# Side-chain replacements in a minibinder against a fungal DUF1772 protein

The starting design is a helical minibinder of 80 residues, set against a largely hydrophobic, helical surface of a DUF1772-domain-containing protein from Mortierellaceae.

Target: MSLPHYFNSVFNGENFLLFTKSITIASMGIATGAGLSYNAMIMPALAKFAPSSSLAVMCETAFPAMSIQVSAIAVSVLGGSYIYYKTKNRFFLYSSFIMASILPYTAAFLIPINGPLFELNKTGRDDGTIGKKMAQWNRNQYGRVGLNALALFVSLFGALQVKVA

Starting design: MFGDLYDYFRERHSEERYERYKDEIELIEELVEEAKKRGSDDAKFFVVLTAVLLGFLNPKDPEDFEAVVDYILEVVKQLE

Backbone model:
């Protein structure tokens, strides 16, 4: 691939700012949808099966899910900050802060549940707590989805503002 | 002194990890050089965004996230 040609296609006129806004907003939407699929589909369905089997499936989804959420945080924080730098649209800065807050939220409310669950999956032992831990995880996961969705709404509001002169 | 992203990665991380990301590192190094020639903030930002996407959307191993972050920070530094 010719790198000068690649750069020229990306940087034509005002298209780069549109591209950056698009990928920033899309990353938040993707993370919201992926996260919500746990709350609305995956975890309720897993609750209908044996706890050890349900836990094994949940643990297998963890790395792909983490990759999606981390990518969304990185893209939206960098993209939102850059859009603010270029346009001074504060809503993109606000959405960057909201997405960045997912990291401490995850550390405080999800990682403490993840550790015991991974250990139970690794050992194959069911100490009778798997179902309760997975349910608590799903409740706390709603908070993370809420942060993704709030960031998405804030950035959309900033992008779709109608100026009243 | 450290002006080659290729050597930076190899000096700080295992050869096995380097082999997993070899193609991505080579592409990013070429993009860094093109961005330096252009000098624009847009070109530099695009390279950083590309590095983020290549590092996080194609994860090879969960233990690689620290190395990916370390590499991206060095990319930012060399674009300054």
């Amino acid at each position: 691939m010719s790198l000068p040609h690649y750069f020229n296609s990306v940087f034509n006129g005002e298209n780069f700012l549109l591209f950056t806004k698009s990928i920033t907003i899309a990353s938040m939407g993707i993370a919201t949808g992926a996260g919500l699929s746990y709350n609305a589909m995956i975890m309720p369905a897993l609750a209908k099966f044996a706890p050890s089997s349900s836990l094994a499936v949940m643990c297998e989804t963890a790395f792909p899910a983490m990759s999606i959420q981390v990518s969304a945080i990185a893209v939206s924080v960098l993209g939102g900050s850059y859009i603010y730098y270029k346009t001074k649209n504060r809503f993109f800065l606000y959405s960057s802060f909201i997405m960045a807050s997912i990291l401490p939220y995850t550390a405080a409310f999800l990682i403490p549940i993840n550790g015991p669950l991974f250990e139970l999956n690794k050992t194959g032992r069911d100490d009778g707590t798997i179902g309760k831990k997975m349910a608590q995880w799903n409740r706390n996961q709603y908070g993370r989805v809420g942060l993704n969705a709030l960031a998405l709404f804030v950035s959309l509001f900033g992008a779709l503002q109608v100026k009243v002169a | 002194m450290f002006g080659d992203l290729y050597d930076y990665f190899r000096e700080r991380h295992s050869e096995e990890r380097y082999e997993r990301y070899k193609d991505e590192i080579e592409l990013i190094e070429e993009l860094v050089e093109e961005a330096k020639k252009r000098g624009s903030d847009d070109a530099k930002f695009f390279v950083v965004l590309t590095a983020v996407l290549l590092g996080f959307l194609n994860p090879k191993d969960p233990e690689d996230f620290e190395a990916v972050v370390d590499y991206i920070l060095e990319v930012v530094k060399q674009l300054e």

The binder's helix 3 runs along the interface. Its F45 and F46 meet an aromatic patch that includes target F7, F11 and F16, while its D41 and D42 make polar contacts around target Y82. Helix 2 lies beside target L3, P4 and F7. At the far end, a loop and helix 4 cover target F63.

Every structure and effect described here is a model's prediction, untested by experiment. Each design is compared with its parent, the best design up to that point, and replacements always refer to the binder.

## 1. P62F

Binder P62, at the start of helix 4, rests against target F63. With phenylalanine here, the design is predicted to bind more weakly. No reliable pose emerges, so its contacts are unknown. The large ring may not fit, or the helix may need proline's rigidity at its start.

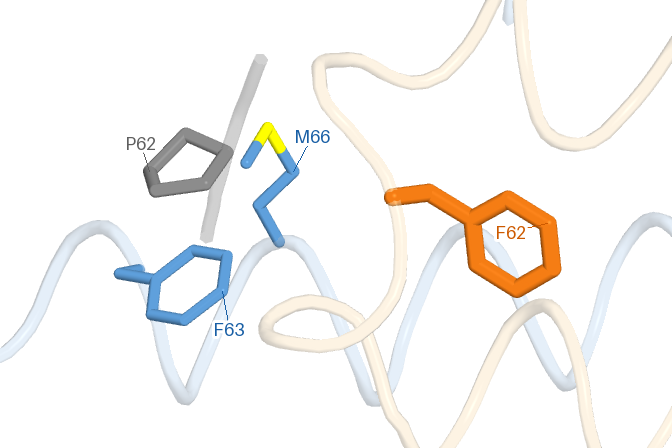
P62F is overlaid on the parent's pose near target F63 and M66, with the old side chain gray, the new one orange and target residues blue. In every panel, a dashed line is a polar contact in that particular model; the description keeps to bonds found in a majority of the models.

## 2. R38N

Binder R38, in helix 2, lies against target F7 and hydrogen-bonds to target N8 and the backbone of P4. Asparagine is predicted to bind far more tightly, and this design becomes the parent.

N38 keeps only the bond to target N8. Helix 2 loses several contacts with target L3 and F7, while binder D42 gains F7 and binder L49 reaches target I23. A short, neutral side chain may let helix 3 settle more closely.

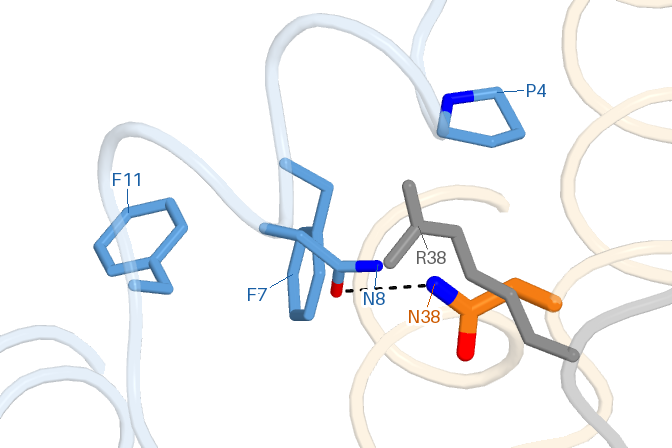
R38N is shown with target P4, F7, N8 and F11.

## 3. I72V

Binder I72, in helix 4, has no lasting contact with the target. Shortening it to valine is predicted to be very harmful, and leaves no dependable pose. Interface contacts cannot explain this; the lost methyl group may support the binder's own fold.

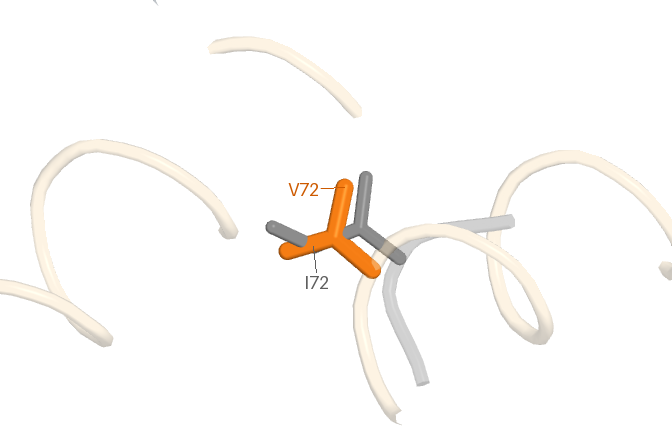
I72V is shown with no target residue close enough to draw.

## 4. Y6E

Binder Y6, in helix 1, also makes no steady target contact. Glutamate here is predicted to be helpful and is carried forward with N38. E6 stays off the interface too, so any benefit is presumably indirect, perhaps through charge or helix stability.

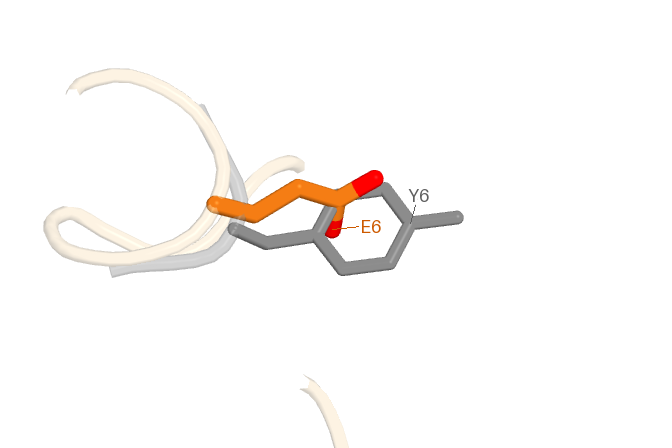
Y6E is shown with no target residue within drawing range.

## 5. P62F

The current parent, carrying E6 and N38, still holds P62 against target F63. In this background, phenylalanine is predicted to bind much worse. Again the model cannot place the binder reliably, which suggests that the difficulty lies with the replacement itself.

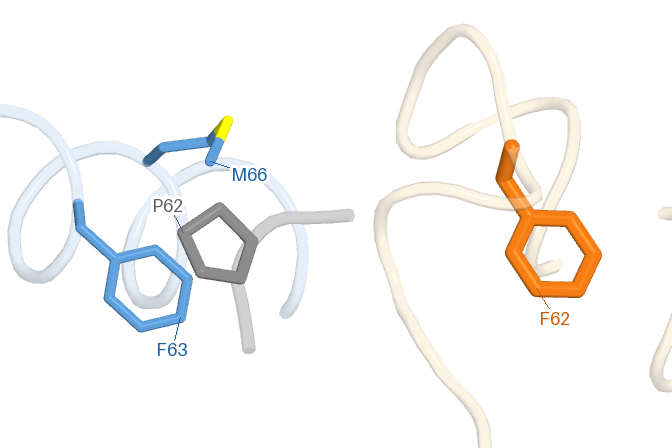
P62F is superimposed on the parent's pose beside target F63 and M66.

## 6. D42L

Binder D42, in helix 3, touches target F7 and F16, hydrogen-bonds to Y82 through both backbone and side chain, and forms a salt bridge with K86. Leucine is predicted to destabilize the complex severely, and no trustworthy pose remains. Although similar in shape to aspartate, it offers neither charge nor side-chain hydrogen bonds, which this site probably needs.

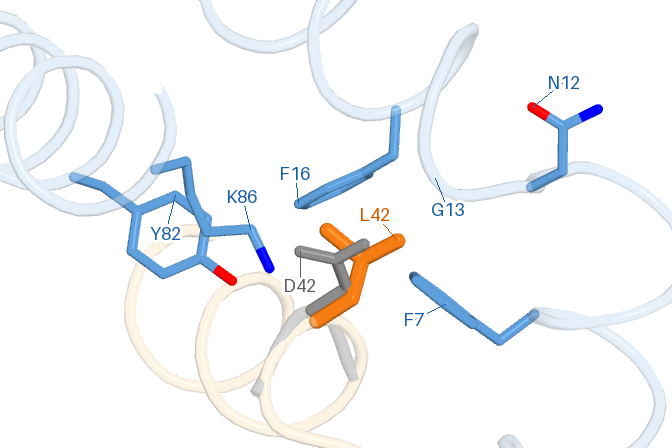
D42L is laid onto the parent's pose among target F7, N12, G13, F16, Y82 and K86.

## 7. D41I

Neighbouring binder D41 hydrogen-bonds to target Y85 and contacts target Y82, including through a backbone hydrogen bond. The isoleucine design is predicted to bind far more weakly.

I41 merely leans on target Y85. Binder D42 also loses its backbone bond to target Y82 and its contacts with F7 and F16. Helix 2 regains some contacts, but these apparently cannot compensate for the loosened polar network.

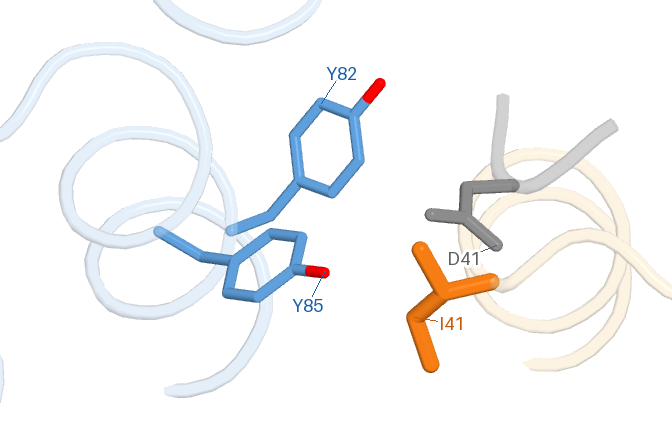
D41I is shown beside target Y82 and Y85.

## 8. D42S and F45D

Binder D42 bonds to target Y82 and K86, and binder F45 nestles among target F16, L78 and Y82. Replacing them with serine and aspartate is predicted to be strongly harmful. The pose is too uncertain to interpret. Losing the salt bridge and putting a charge in a hydrophobic site are both plausible causes, and this design cannot separate them.

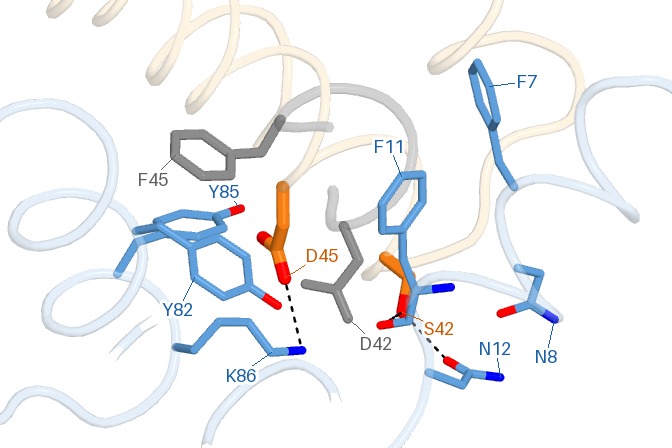
D42S and F45D are shown with target F7, N8, F11, N12, Y82, Y85 and K86.

## 9. E34M and L49I

Binder E34, in helix 2, touches target L3 and P4, while binder L49, in helix 3, meets target F19, I23 and V75. Together, the replacements are predicted to bind worse.

M34 contacts target L3 and F7, and I49 trades leucine's partners for target L78. Isoleucine branches nearer the backbone and may reach less well across the site, though methionine could also be responsible.

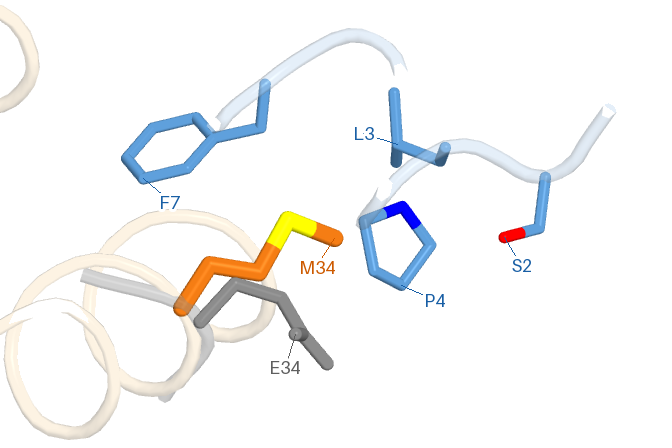
E34M is shown near target S2, L3, P4 and F7.

## 10. V52A and P59A

Binder V52, in helix 3, sits against target A74, and binder P59, in the following loop, touches target F63 and S67. The double alanine design is predicted to stabilize the complex. It becomes the parent, retaining E6 and N38.

A52 only grazes target A74 and L78, while A59 keeps F63. Binder F56 shifts its backbone hydrogen bond from target S71 to S67, and binder F65 gains target V70. Less bulk or a more flexible loop may ease the fit, but neither replacement can be credited alone.

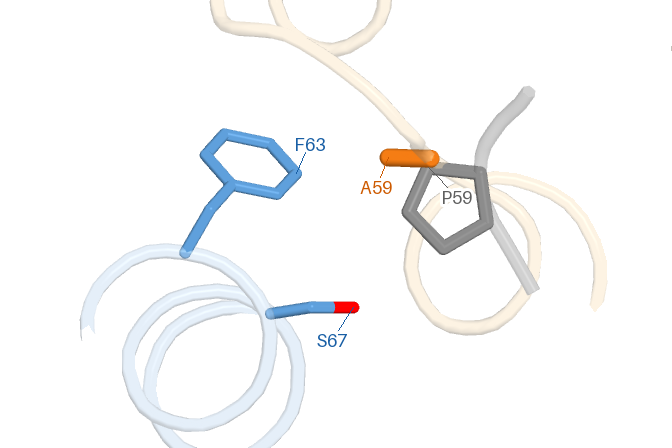
P59A is shown with target F63 and S67.

## 11. D41I

In the new parent, binder D41 still hydrogen-bonds to target Y82 and Y85. Introducing isoleucine is predicted to be harmful. I41 hardly reaches Y85, and binder D42 again loses its backbone bond to Y82. The recurrence suggests that aspartate at 41 helps position its neighbour.

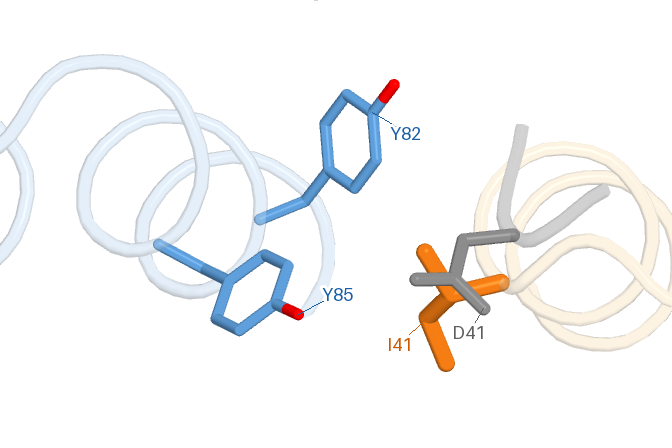
D41I is drawn next to target Y82 and Y85.

## 12. L31K and F46L

Binder L31, in helix 2, has no steady target contact in this parent, whereas binder F46 is surrounded by target F7, F11, F16 and F19. With both replaced, the design is predicted to bind much more weakly.

K31 makes no steady contact either, and L46 retains only target F16. Binder N38 also loses its bond to target N8. Leucine probably underfills the aromatic cluster, although lysine could separately disturb the binder's packing.

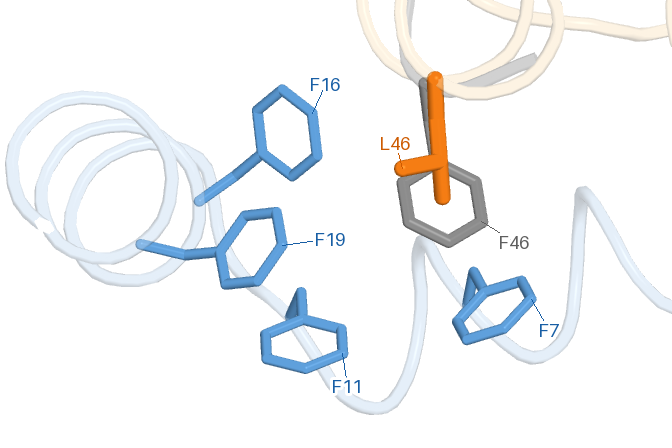
F46L is shown among target F7, F11, F16 and F19.

## 13. L57H and F65L

Binder L57 touches target S71 and hydrogen-bonds to it through the backbone. Binder F65, in helix 4, covers target F63, M66, S67 and V70. This pair of replacements is predicted to destabilize the complex greatly.

H57 only brushes target S71, while L65 loses target S67, as does the backbone of binder F56. The polar histidine, the smaller leucine or both may loosen this end of the interface.

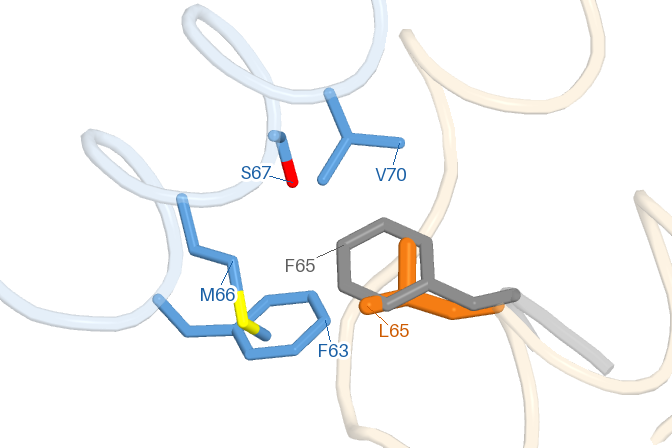
F65L is shown against target F63, M66, S67 and V70.

## 14. E16D and K60R

Binder E16, in helix 2, is off the interface, and binder K60, in the loop, just skims target F63. These replacements are predicted to be harmless but no real improvement, so the parent stays. D16 and R60 behave like their predecessors, as might be expected when peripheral residues keep their charges.

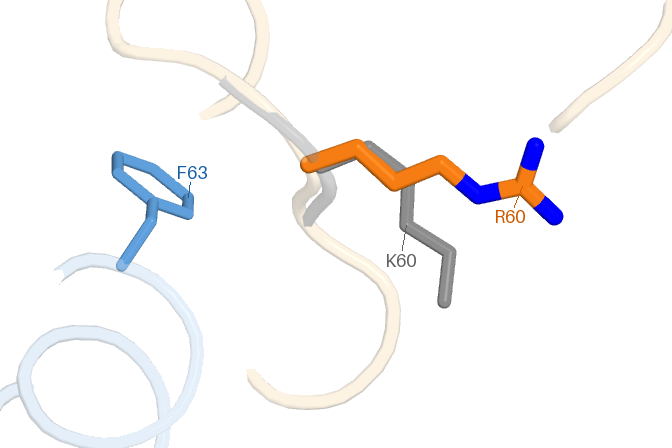
K60R is shown near target F63.

## 15. D41M and A43I

Binder D41 bonds to target Y82 and Y85, while binder A43 rests on target F7. The design with methionine and isoleucine is predicted to bind worse.

I43 extends to target L3 and P4, but M41 has no steady contact. The bond from binder N38 to target N8 disappears, along with the backbone bond from binder D42 to target Y82. This echoes D41I, although crowding by I43 may contribute.

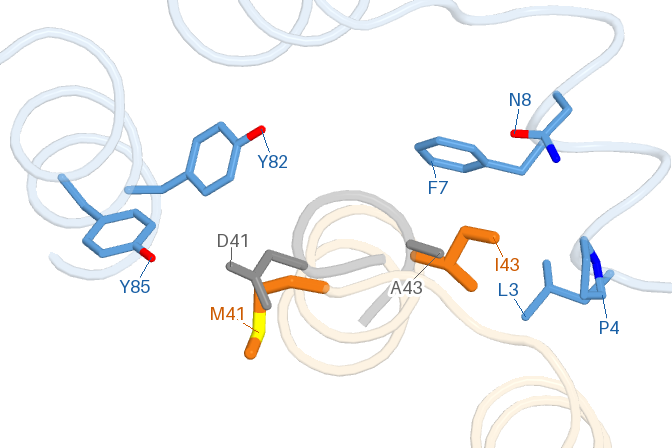
A43I and D41M are shown with target L3, P4, F7, N8, Y82 and Y85.

## What this target wants from a binder

The best design overall is design 10, which carries Y6E, R38N, V52A and P59A. It is predicted to bind far more tightly than the starting design, with a confidently modelled interface.

Final design: MFGDLEDYFRERHSEERYERYKDEIELIEELVEEAKKNGSDDAKFFVVLTAALLGFLNAKDPEDFEAVVDYILEVVKQLE

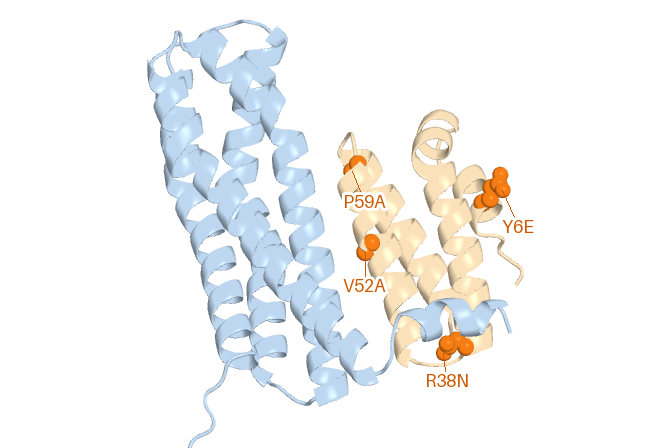
The final complex shows the target in pale blue, the binder in pale orange and side chains that differ from the start as orange spheres.

The predictions favor a hydrophobic binding face with a polar anchor at one end. Binder D41 and D42 form that anchor against target Y82, Y85 and K86, and short, neutral N38 suits target N8. Binder F45 and F46 fill the aromatic patch around target F16. Further along, binder L49 and L53 cover target V75, and binder F56, L57 and F65 span the surface from target F63 to A74. Support for these hydrophobic residues comes from contacts and paired replacements, so their individual importance is less certain.

Alanines at binder positions 52 and 59 are favored as a pair. Away from the interface, the predictions prefer glutamate at 6 and isoleucine at 72. They argue against hydrophobic replacements for the anchoring aspartates, phenylalanine at 62, and designs that give up the aromatic rings at 45, 46 or 65.